Researcher: How does an antibody grip a mostly helical surface where charged and polar side chains surround the few hydrophobic ones? That is the problem posed by this site on a colicin D immunity protein domain-containing protein from Burkholderiaceae.

The target sequence, possibly one domain of the protein, is: MQTTELLQELIDAVEAGGDAATFLGEAFISFYRGGKNKVDLRDSCKLDQRNFQLFTEMLTLRRRPGWSDDELHRVEQQIKKLLQITA

The starting antibody Fv is: VH: EVQLVESGAEVKKPGSSVKVSCKASGGNATIPSMSWVRQAPGQGLEWMGRIFFVLGFTRYAQKFQGRVTITADESTSTAYMELSSLRSEDTAVYYCARLRRIGRTWIMDYWGQGTTVTVSS VL: QSALTQPASVSGSLGQSVTISCTGTSSNIGGYDHVSWYQQHPGKAPNLMIYDTTRASGVSNRFSGSKSGNTASLTISGLQAEDEADYYCSSAADRSTLVFGGGTKLTVL

Computed backbone of the complex, before any changes:
Amino acid sequence: MQTTELLQELIDAVEAGGDAATFLGEAFISFYRGGKNKVDLRDSCKLDQRNFQLFTEMLTLRRRPGWSDDELHRVEQQIKKLLQITA
Amino acid sequence: EVQLVESGAEVKKPGSSVKVSCKASGGNATIPSMSWVRQAPGQGLEWMGRIFFVLGFTRYAQKFQGRVTITADESTSTAYMELSSLRSEDTAVYYCARLRRIGRTWIMDYWGQGTTVTVSS
Amino acid sequence: QSALTQPASVSGSLGQSVTISCTGTSSNIGGYDHVSWYQQHPGKAPNLMIYDTTRASGVSNRFSGSKSGNTASLTISGLQAEDEADYYCSSAADRSTLVFGGGTKLTVL
């Protein structure tokens, strides 16, 4: 999946709401910020196949040629906003 | 709450381009995505494409690929749809609609009033 | 052509029920993304009625949505004169693009 498509689908999945949205959003923040931001990896087992694919591909984002910190930061900002609405 | 206001009607010649604007106002919610949908006289709805405001990423229906360009100005909460190489069959009402995702469903919950574009010689 | 097939028209008498079908394939209606339904009165923009089986805010409980296999259905009970309109289903065409059905004109007799 192309990086821009993956980032759009991650935002869509968080916008969708529910436990899967919360997990994916928190996983993205943990992935991007690192450090104290944690997720329980057991919760990945509750994802449907589509959301599990998004989670696994998320882990590749900083390994892709030409990855952009600015793009990941803008996505993180939107995800934080959605999680406040969703939470 | 949210209102989408489109630009005024246009009369165009074949071979030219049209650019329709759609301004969001009301409410405080950021609009994450906008769709463009058209409807020729006496015909059904036809989805043209979408834009994500956050990244400016666009997706177009195959029929319009290469002729449609959707853009956005996040600072003014305005989306634009430009259709080039106009033909008489492009005569239609052009709607913008806010595109959202709830669960596993895409919805268009707020719509503009429509912009009539007439293509004639 | 639309990938989603709707009857061109349906009719029903005041107070009766009608059902409008939307048939696609396992890649759209029968797939991952659910269907949404729109009502359009002449000269007006479409209005969201149903997403999956949930009524949009302000939509009468006379409207209900369901699906079985590759067919989604909109049922309108207790038909009223104002229900006379065009109705469209919409589904994902792929992961990030959409498509409308051809539309169904409802006539209230």

Modeller: Every verdict on binding here comes from a prediction of the interface, so structures and outcomes alike are computed, not measured. HC and LC mark the antibody's heavy and light chains, and residues without either label belong to the target. Numbering runs sequentially along each chain.

Researcher: Before I put HC F52N on the order sheet, does it hurt binding?

Modeller: No, it is predicted to help, and this variant becomes the current lead. In CDR-H2, the asparagine rests against Gln8 as the phenylalanine does, while nearby HC Leu55 gains contact with Gln8 and Ile11. Removing the bulky ring may let the loop settle more closely against the helix.

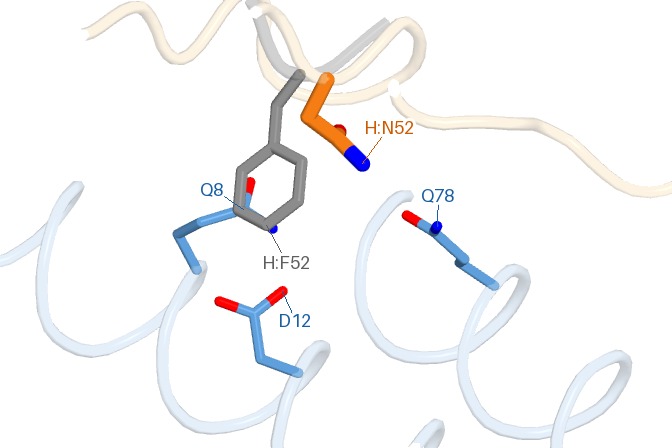
HC F52N is shown with target Gln8, Asp12 and Gln78, with the old side chain gray, the new one orange and target residues blue. The close-ups each come from a single predicted structure, whose polar contacts are dashed; only those that persist from model to model count as bonds in the text.

Researcher: If the current lead acquires LC S96F, which direction does binding move?

Modeller: Upward, the prediction says, so the replacement is kept. LC Ser96 in CDR-L3 has no lasting contact with the target, whereas phenylalanine lies across Glu5, Gln8 and Glu9. These polar side chains have hydrocarbon stems, which probably offer a surface for a broad ring.

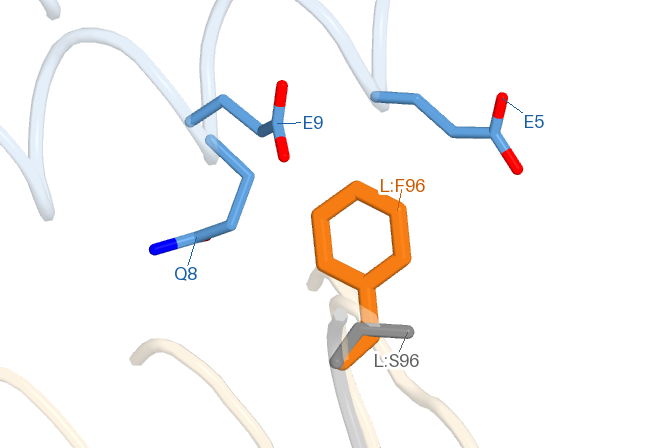
LC S96F is shown with target Glu5, Gln8 and Glu9.

Researcher: Say we engineer HC P32H into the binder. Gain, loss, or no real change?

Modeller: A predicted gain, and it joins the current lead. The CDR-H1 proline only grazes Glu15 and Gln78, while histidine sits against Glu15 and hydrogen-bonds to it. Next door, HC Ile31 gains a backbone hydrogen bond to Gln78 and contact with Lys81 and Leu82, although HC Leu55 leaves Ile11. Giving the glutamate a hydrogen-bond donor, which proline lacks, plausibly contributes.

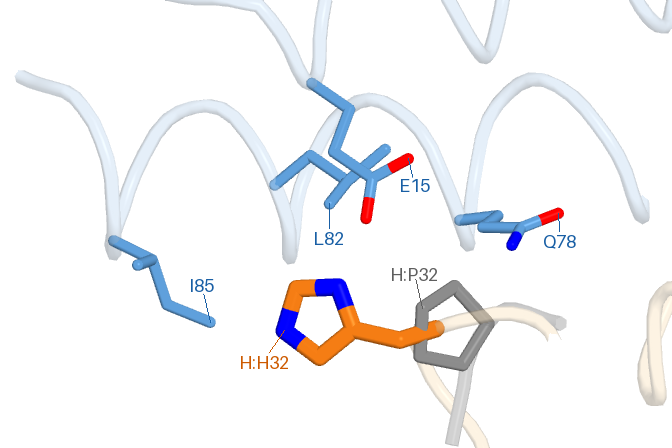
HC P32H is shown with target Glu15, Gln78, Leu82 and Ile85.

Researcher: Before I order LC R95D, does it hurt binding?

Modeller: Yes, predicted binding suffers badly, and the current lead stands. LC Arg95 in CDR-L3 forms a salt bridge with Glu9 and lies against both Glu9 and the target's Arg50, despite the latter's like charge. With aspartate, the complex cannot be placed reliably, so its contacts are unknown. Turning attraction to Glu9 into repulsion is a likely cause.

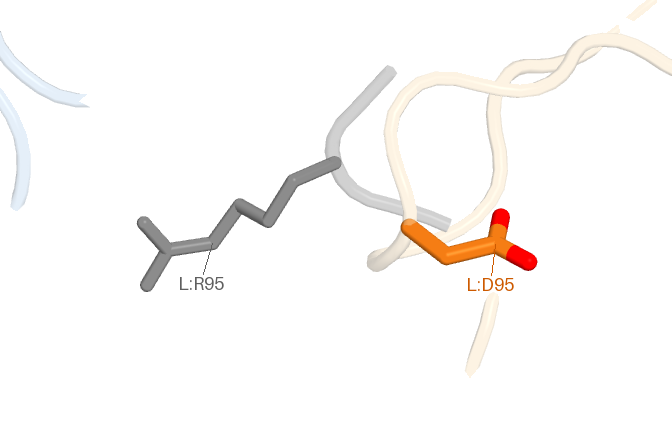
LC R95D is shown with the old binder laid onto the new pose, with no target residue close enough to draw.

Researcher: Suppose the current lead picks up HC I31F. Which way does binding go?

Modeller: Probably nowhere; the prediction stays about flat, and isoleucine remains. Both residues make the backbone hydrogen bond to Gln78. Isoleucine touches Lys81, Leu82 and Ile85, while phenylalanine touches Gln78 and Lys81. Meanwhile HC Asn28 gains a hydrogen bond to Lys81 and contact with Ile85, and HC Arg101 gains a backbone hydrogen bond to Glu15. It looks like an even trade.

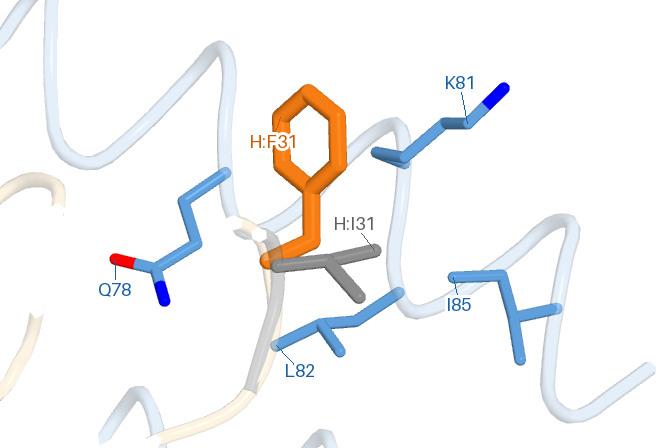
HC I31F is shown with target Gln78, Lys81, Leu82 and Ile85.

Researcher: Say we build in LC F96V. Gain, loss, or no real change?

Modeller: A large predicted loss, so phenylalanine stays. Valine keeps Glu9 but no longer reaches Glu5 or Gln8. Some contacts appear elsewhere, including a hydrogen bond from LC Arg95 to Gln53, while HC Ile31 loses Gln78, Lys81 and Leu82. Being hydrophobic seems insufficient here: a short, branched side chain does not span the helix as the ring does.

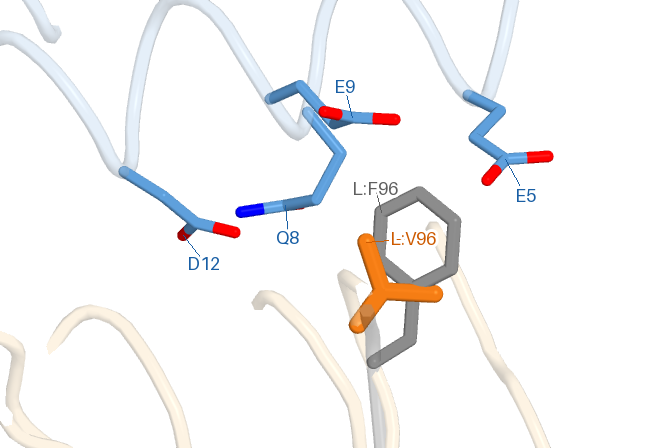
LC F96V is shown with target Glu5, Gln8, Glu9 and Asp12.

Researcher: Before LC Y32L goes on the order sheet, does it hurt binding?

Modeller: Yes, binding is expected to suffer, and the variant is set aside. LC Tyr32 in CDR-L1 hydrogen-bonds to Asp48, in a target loop, and leans on Asp48 and the target's Arg50. Leucine holds no stable contact. HC His32 also stops packing against Glu15, and HC Asn52 loses a hydrogen bond it makes to Gln8 in the current lead. Tyrosine's hydroxyl and ring may both matter, but this replacement removes them together.

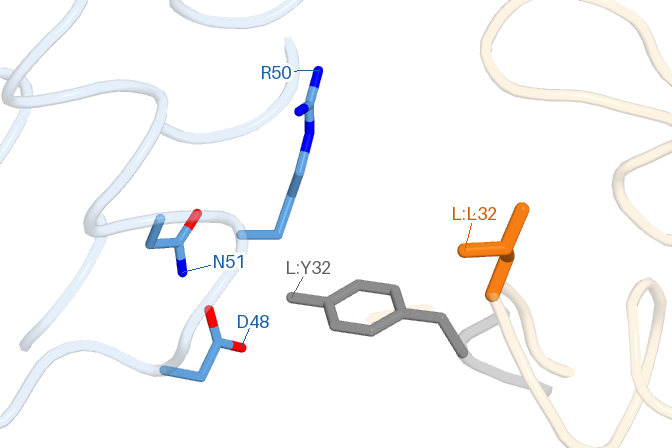
LC Y32L is shown with target Asp48, Arg50 and Asn51.

Researcher: In a hypothetical where the current lead acquires HC V54D, where does binding move?

Modeller: Sharply downward in the prediction, so valine is retained. HC Val54 in CDR-H2 nestles against Arg74 and Gln78. Aspartate might seem a natural partner for Arg74, yet it forms no salt bridge and touches only Gln78. The binding pose shifts, and HC Ile31 loses Gln78, Lys81 and Leu82. The cost may come from partly burying a carboxylate with no charged partner.

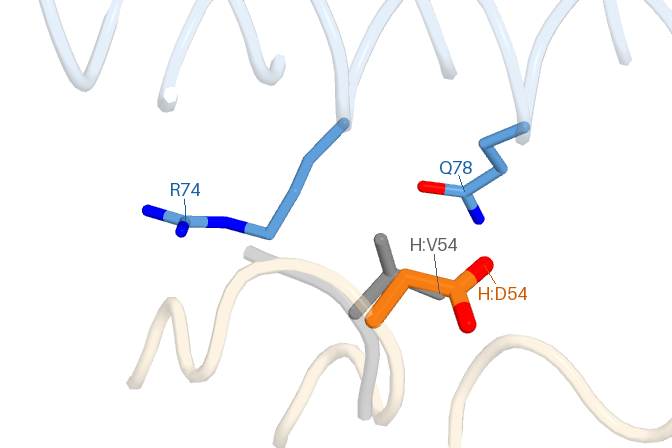
HC V54D is shown with target Arg74 and Gln78.

Researcher: Say we introduce LC R95K. Gain, loss, or no real change?

Modeller: No real change is predicted, and the current lead keeps arginine. Lysine preserves the packing and salt bridge with Glu9 but gives up contact with the target's Arg50. HC Leu55 exchanges Gln8 and Glu71 for Ile11 and Val75. Set beside the aspartate variant, this suggests that a positive charge near Glu9 matters more than which residue supplies it.

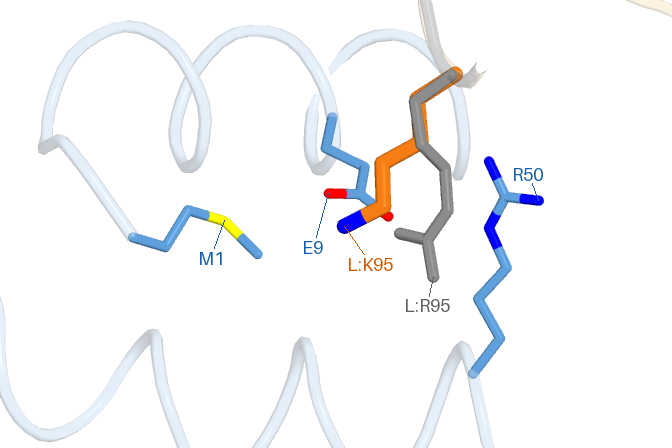
LC R95K is shown with target Met1, Glu9 and Arg50.

Researcher: Before I order HC F57Q, does it hurt binding?

Modeller: Yes, modelled binding falls steeply, so it is not carried forward. HC Phe57 in CDR-H2 covers Thr4, Glu5 and Gln8 near the target's N-terminus. The glutamine variant yields no trustworthy arrangement of the complex, leaving no new contacts to compare. My inference is that a flexible amide cannot replace the ring's flat packing surface, even among polar neighbours.

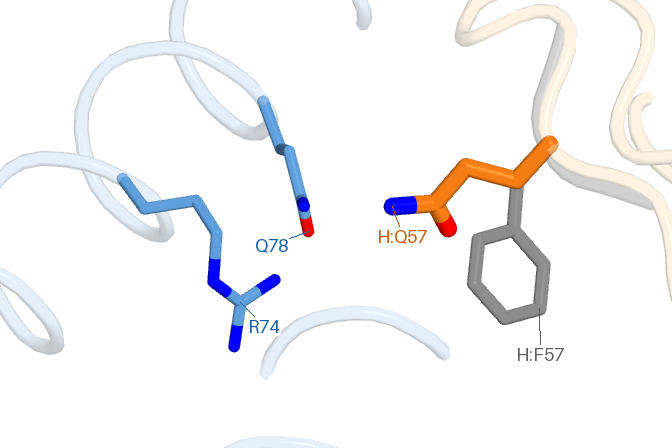
HC F57Q is shown with the old binder laid onto the new pose, alongside target Arg74 and Gln78.

Researcher: If the current lead takes on HC G103S, which direction does binding move?

Modeller: It is expected to stay about level, so glycine remains. This CDR-H3 position hydrogen-bonds to Ala16, backbone to backbone, with either residue. That bond needs no side chain, which probably explains why a small one makes little difference.

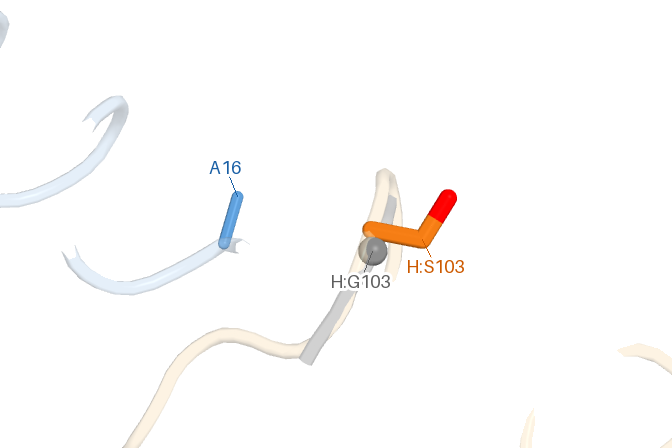
HC G103S is shown with target Ala16.

Researcher: Say we engineer in HC F57I. Gain, loss, or no real change?

Modeller: A large computed loss, and the current lead is unchanged. Isoleucine keeps phenylalanine's contacts with Thr4 and Gln8 but misses Glu5. HC Asn52 and HC Leu55 stop packing against Gln8, and HC Leu55 trades Glu71 for Val75. With glutamine and isoleucine both faring poorly, the ring's size and shape appear to count, perhaps also by seating the surrounding loop.

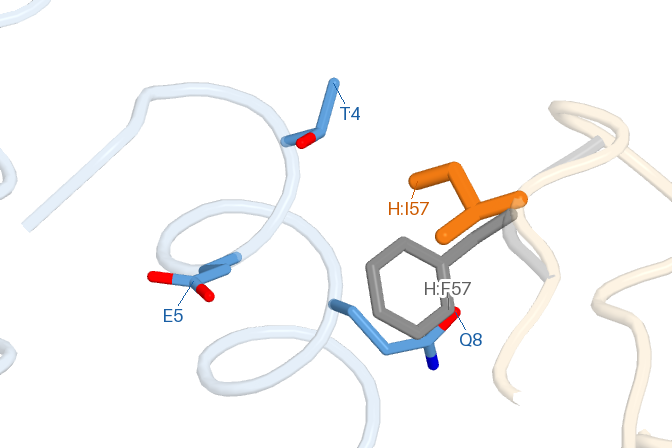
HC F57I is shown with target Thr4, Glu5 and Gln8.

Researcher: Before I add HC N52A to the order, does it hurt binding?

Modeller: No, it is predicted to be essentially neutral, and asparagine stays. In the current lead, HC Asn52 rests on Gln8 and hydrogen-bonds to Gln8 and Gln78, whereas alanine merely brushes Gln8. HC His32 gains a hydrogen bond to Gln78 and HC Leu55 reaches Ile11, while HC Ile31 loses Gln78, Lys81 and Leu82. Asparagine's hydrogen bonds thus seem replaceable, and its advantage over phenylalanine probably lies in being smaller.

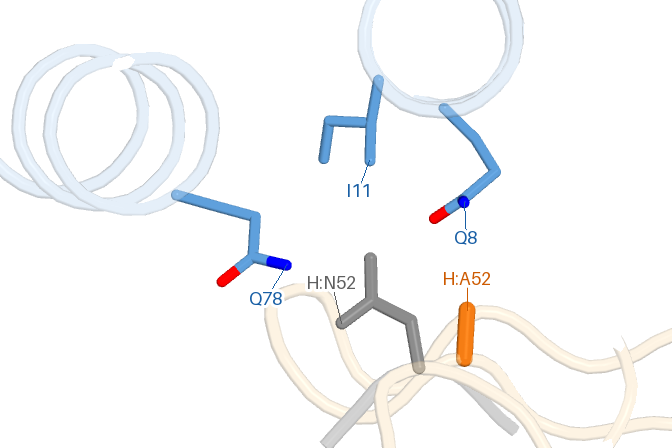
HC N52A is shown with target Gln8, Ile11 and Gln78.

Researcher: Imagine the current lead with LC R95W. Which way does binding go?

Modeller: Downward, according to the prediction, so arginine is kept. Tryptophan still lies against Glu9 and the target's Arg50, and it also reaches Met1, but the salt bridge is gone. HC Leu55 loses Glu71 too. Extra packing apparently does not make up for the charge pairing that arginine and lysine both provide.

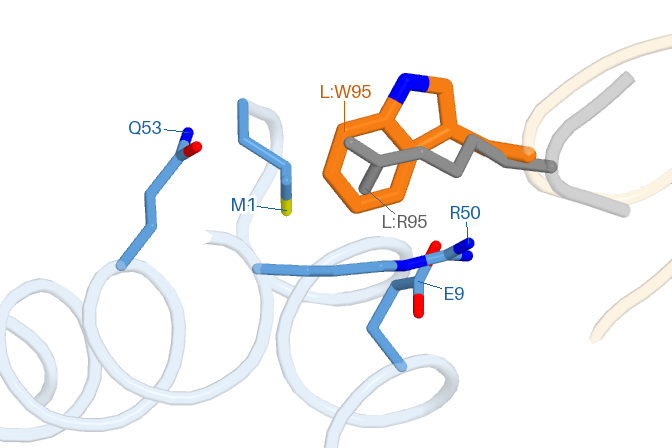
LC R95W is shown with target Met1, Glu9, Arg50 and Gln53.

Researcher: Say we put HC R50S into the binder. Gain, loss, or no real change?

Modeller: A large predicted loss, and the variant is dropped. HC Arg50 in CDR-H2 forms a salt bridge with Asp12, whereas serine has no persistent target contact. The shifts around HC Ile31, HC His32 and HC Leu55 match those in the neutral HC N52A variant, so the missing salt bridge is the likelier cause.

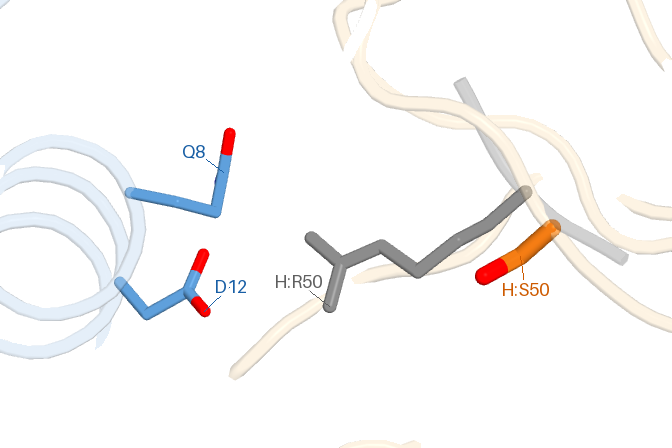
HC R50S is shown with target Gln8 and Asp12.

Researcher: Which variant ranks best overall?

Modeller: The one combining HC F52N, LC S96F and HC P32H. Its predicted binding is far better than the starting design's, and its interface is modelled with confidence.

Its sequence is: VH: EVQLVESGAEVKKPGSSVKVSCKASGGNATIHSMSWVRQAPGQGLEWMGRINFVLGFTRYAQKFQGRVTITADESTSTAYMELSSLRSEDTAVYYCARLRRIGRTWIMDYWGQGTTVTVSS VL: QSALTQPASVSGSLGQSVTISCTGTSSNIGGYDHVSWYQQHPGKAPNLMIYDTTRASGVSNRFSGSKSGNTASLTISGLQAEDEADYYCSSAADRFTLVFGGGTKLTVL

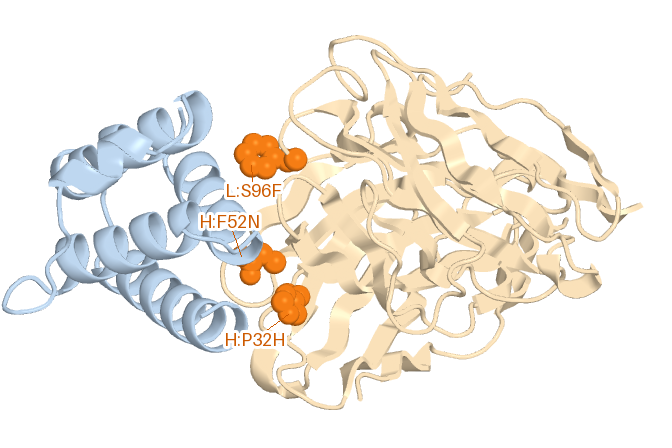
The whole final complex is shown with the target pale blue, the binder pale orange and the side chains changed by HC P32H, HC F52N and LC S96F as orange spheres.

Researcher: So what does this target want from a binder?

Modeller: The predictions favor partners for its acidic side chains: arginine at HC 50 for Asp12, arginine or lysine at LC 95 for Glu9, histidine at HC 32 for Glu15, and tyrosine at LC 32 for Asp48. They also favor aromatic rings at HC 57 and LC 96, covering the helix face from Thr4 to Glu9. Compact residues suit HC 52, where asparagine and alanine both serve, and HC 54, where valine meets Arg74 and Gln78. HC 31 tolerates phenylalanine and HC 103 serine, without clear benefit. Other modelled salt bridges, such as HC Arg59 with Glu5 and LC Asp33 with the target's Arg50, are not tested by any variant.

The predictions argue against trading the rings at HC 57, LC 96 or LC 32 for smaller nonaromatic side chains, putting phenylalanine at HC 52, or removing the positive charge at HC 50 or LC 95. They also disfavor aspartate at HC 54 or LC 95, even though a target arginine lies beside each.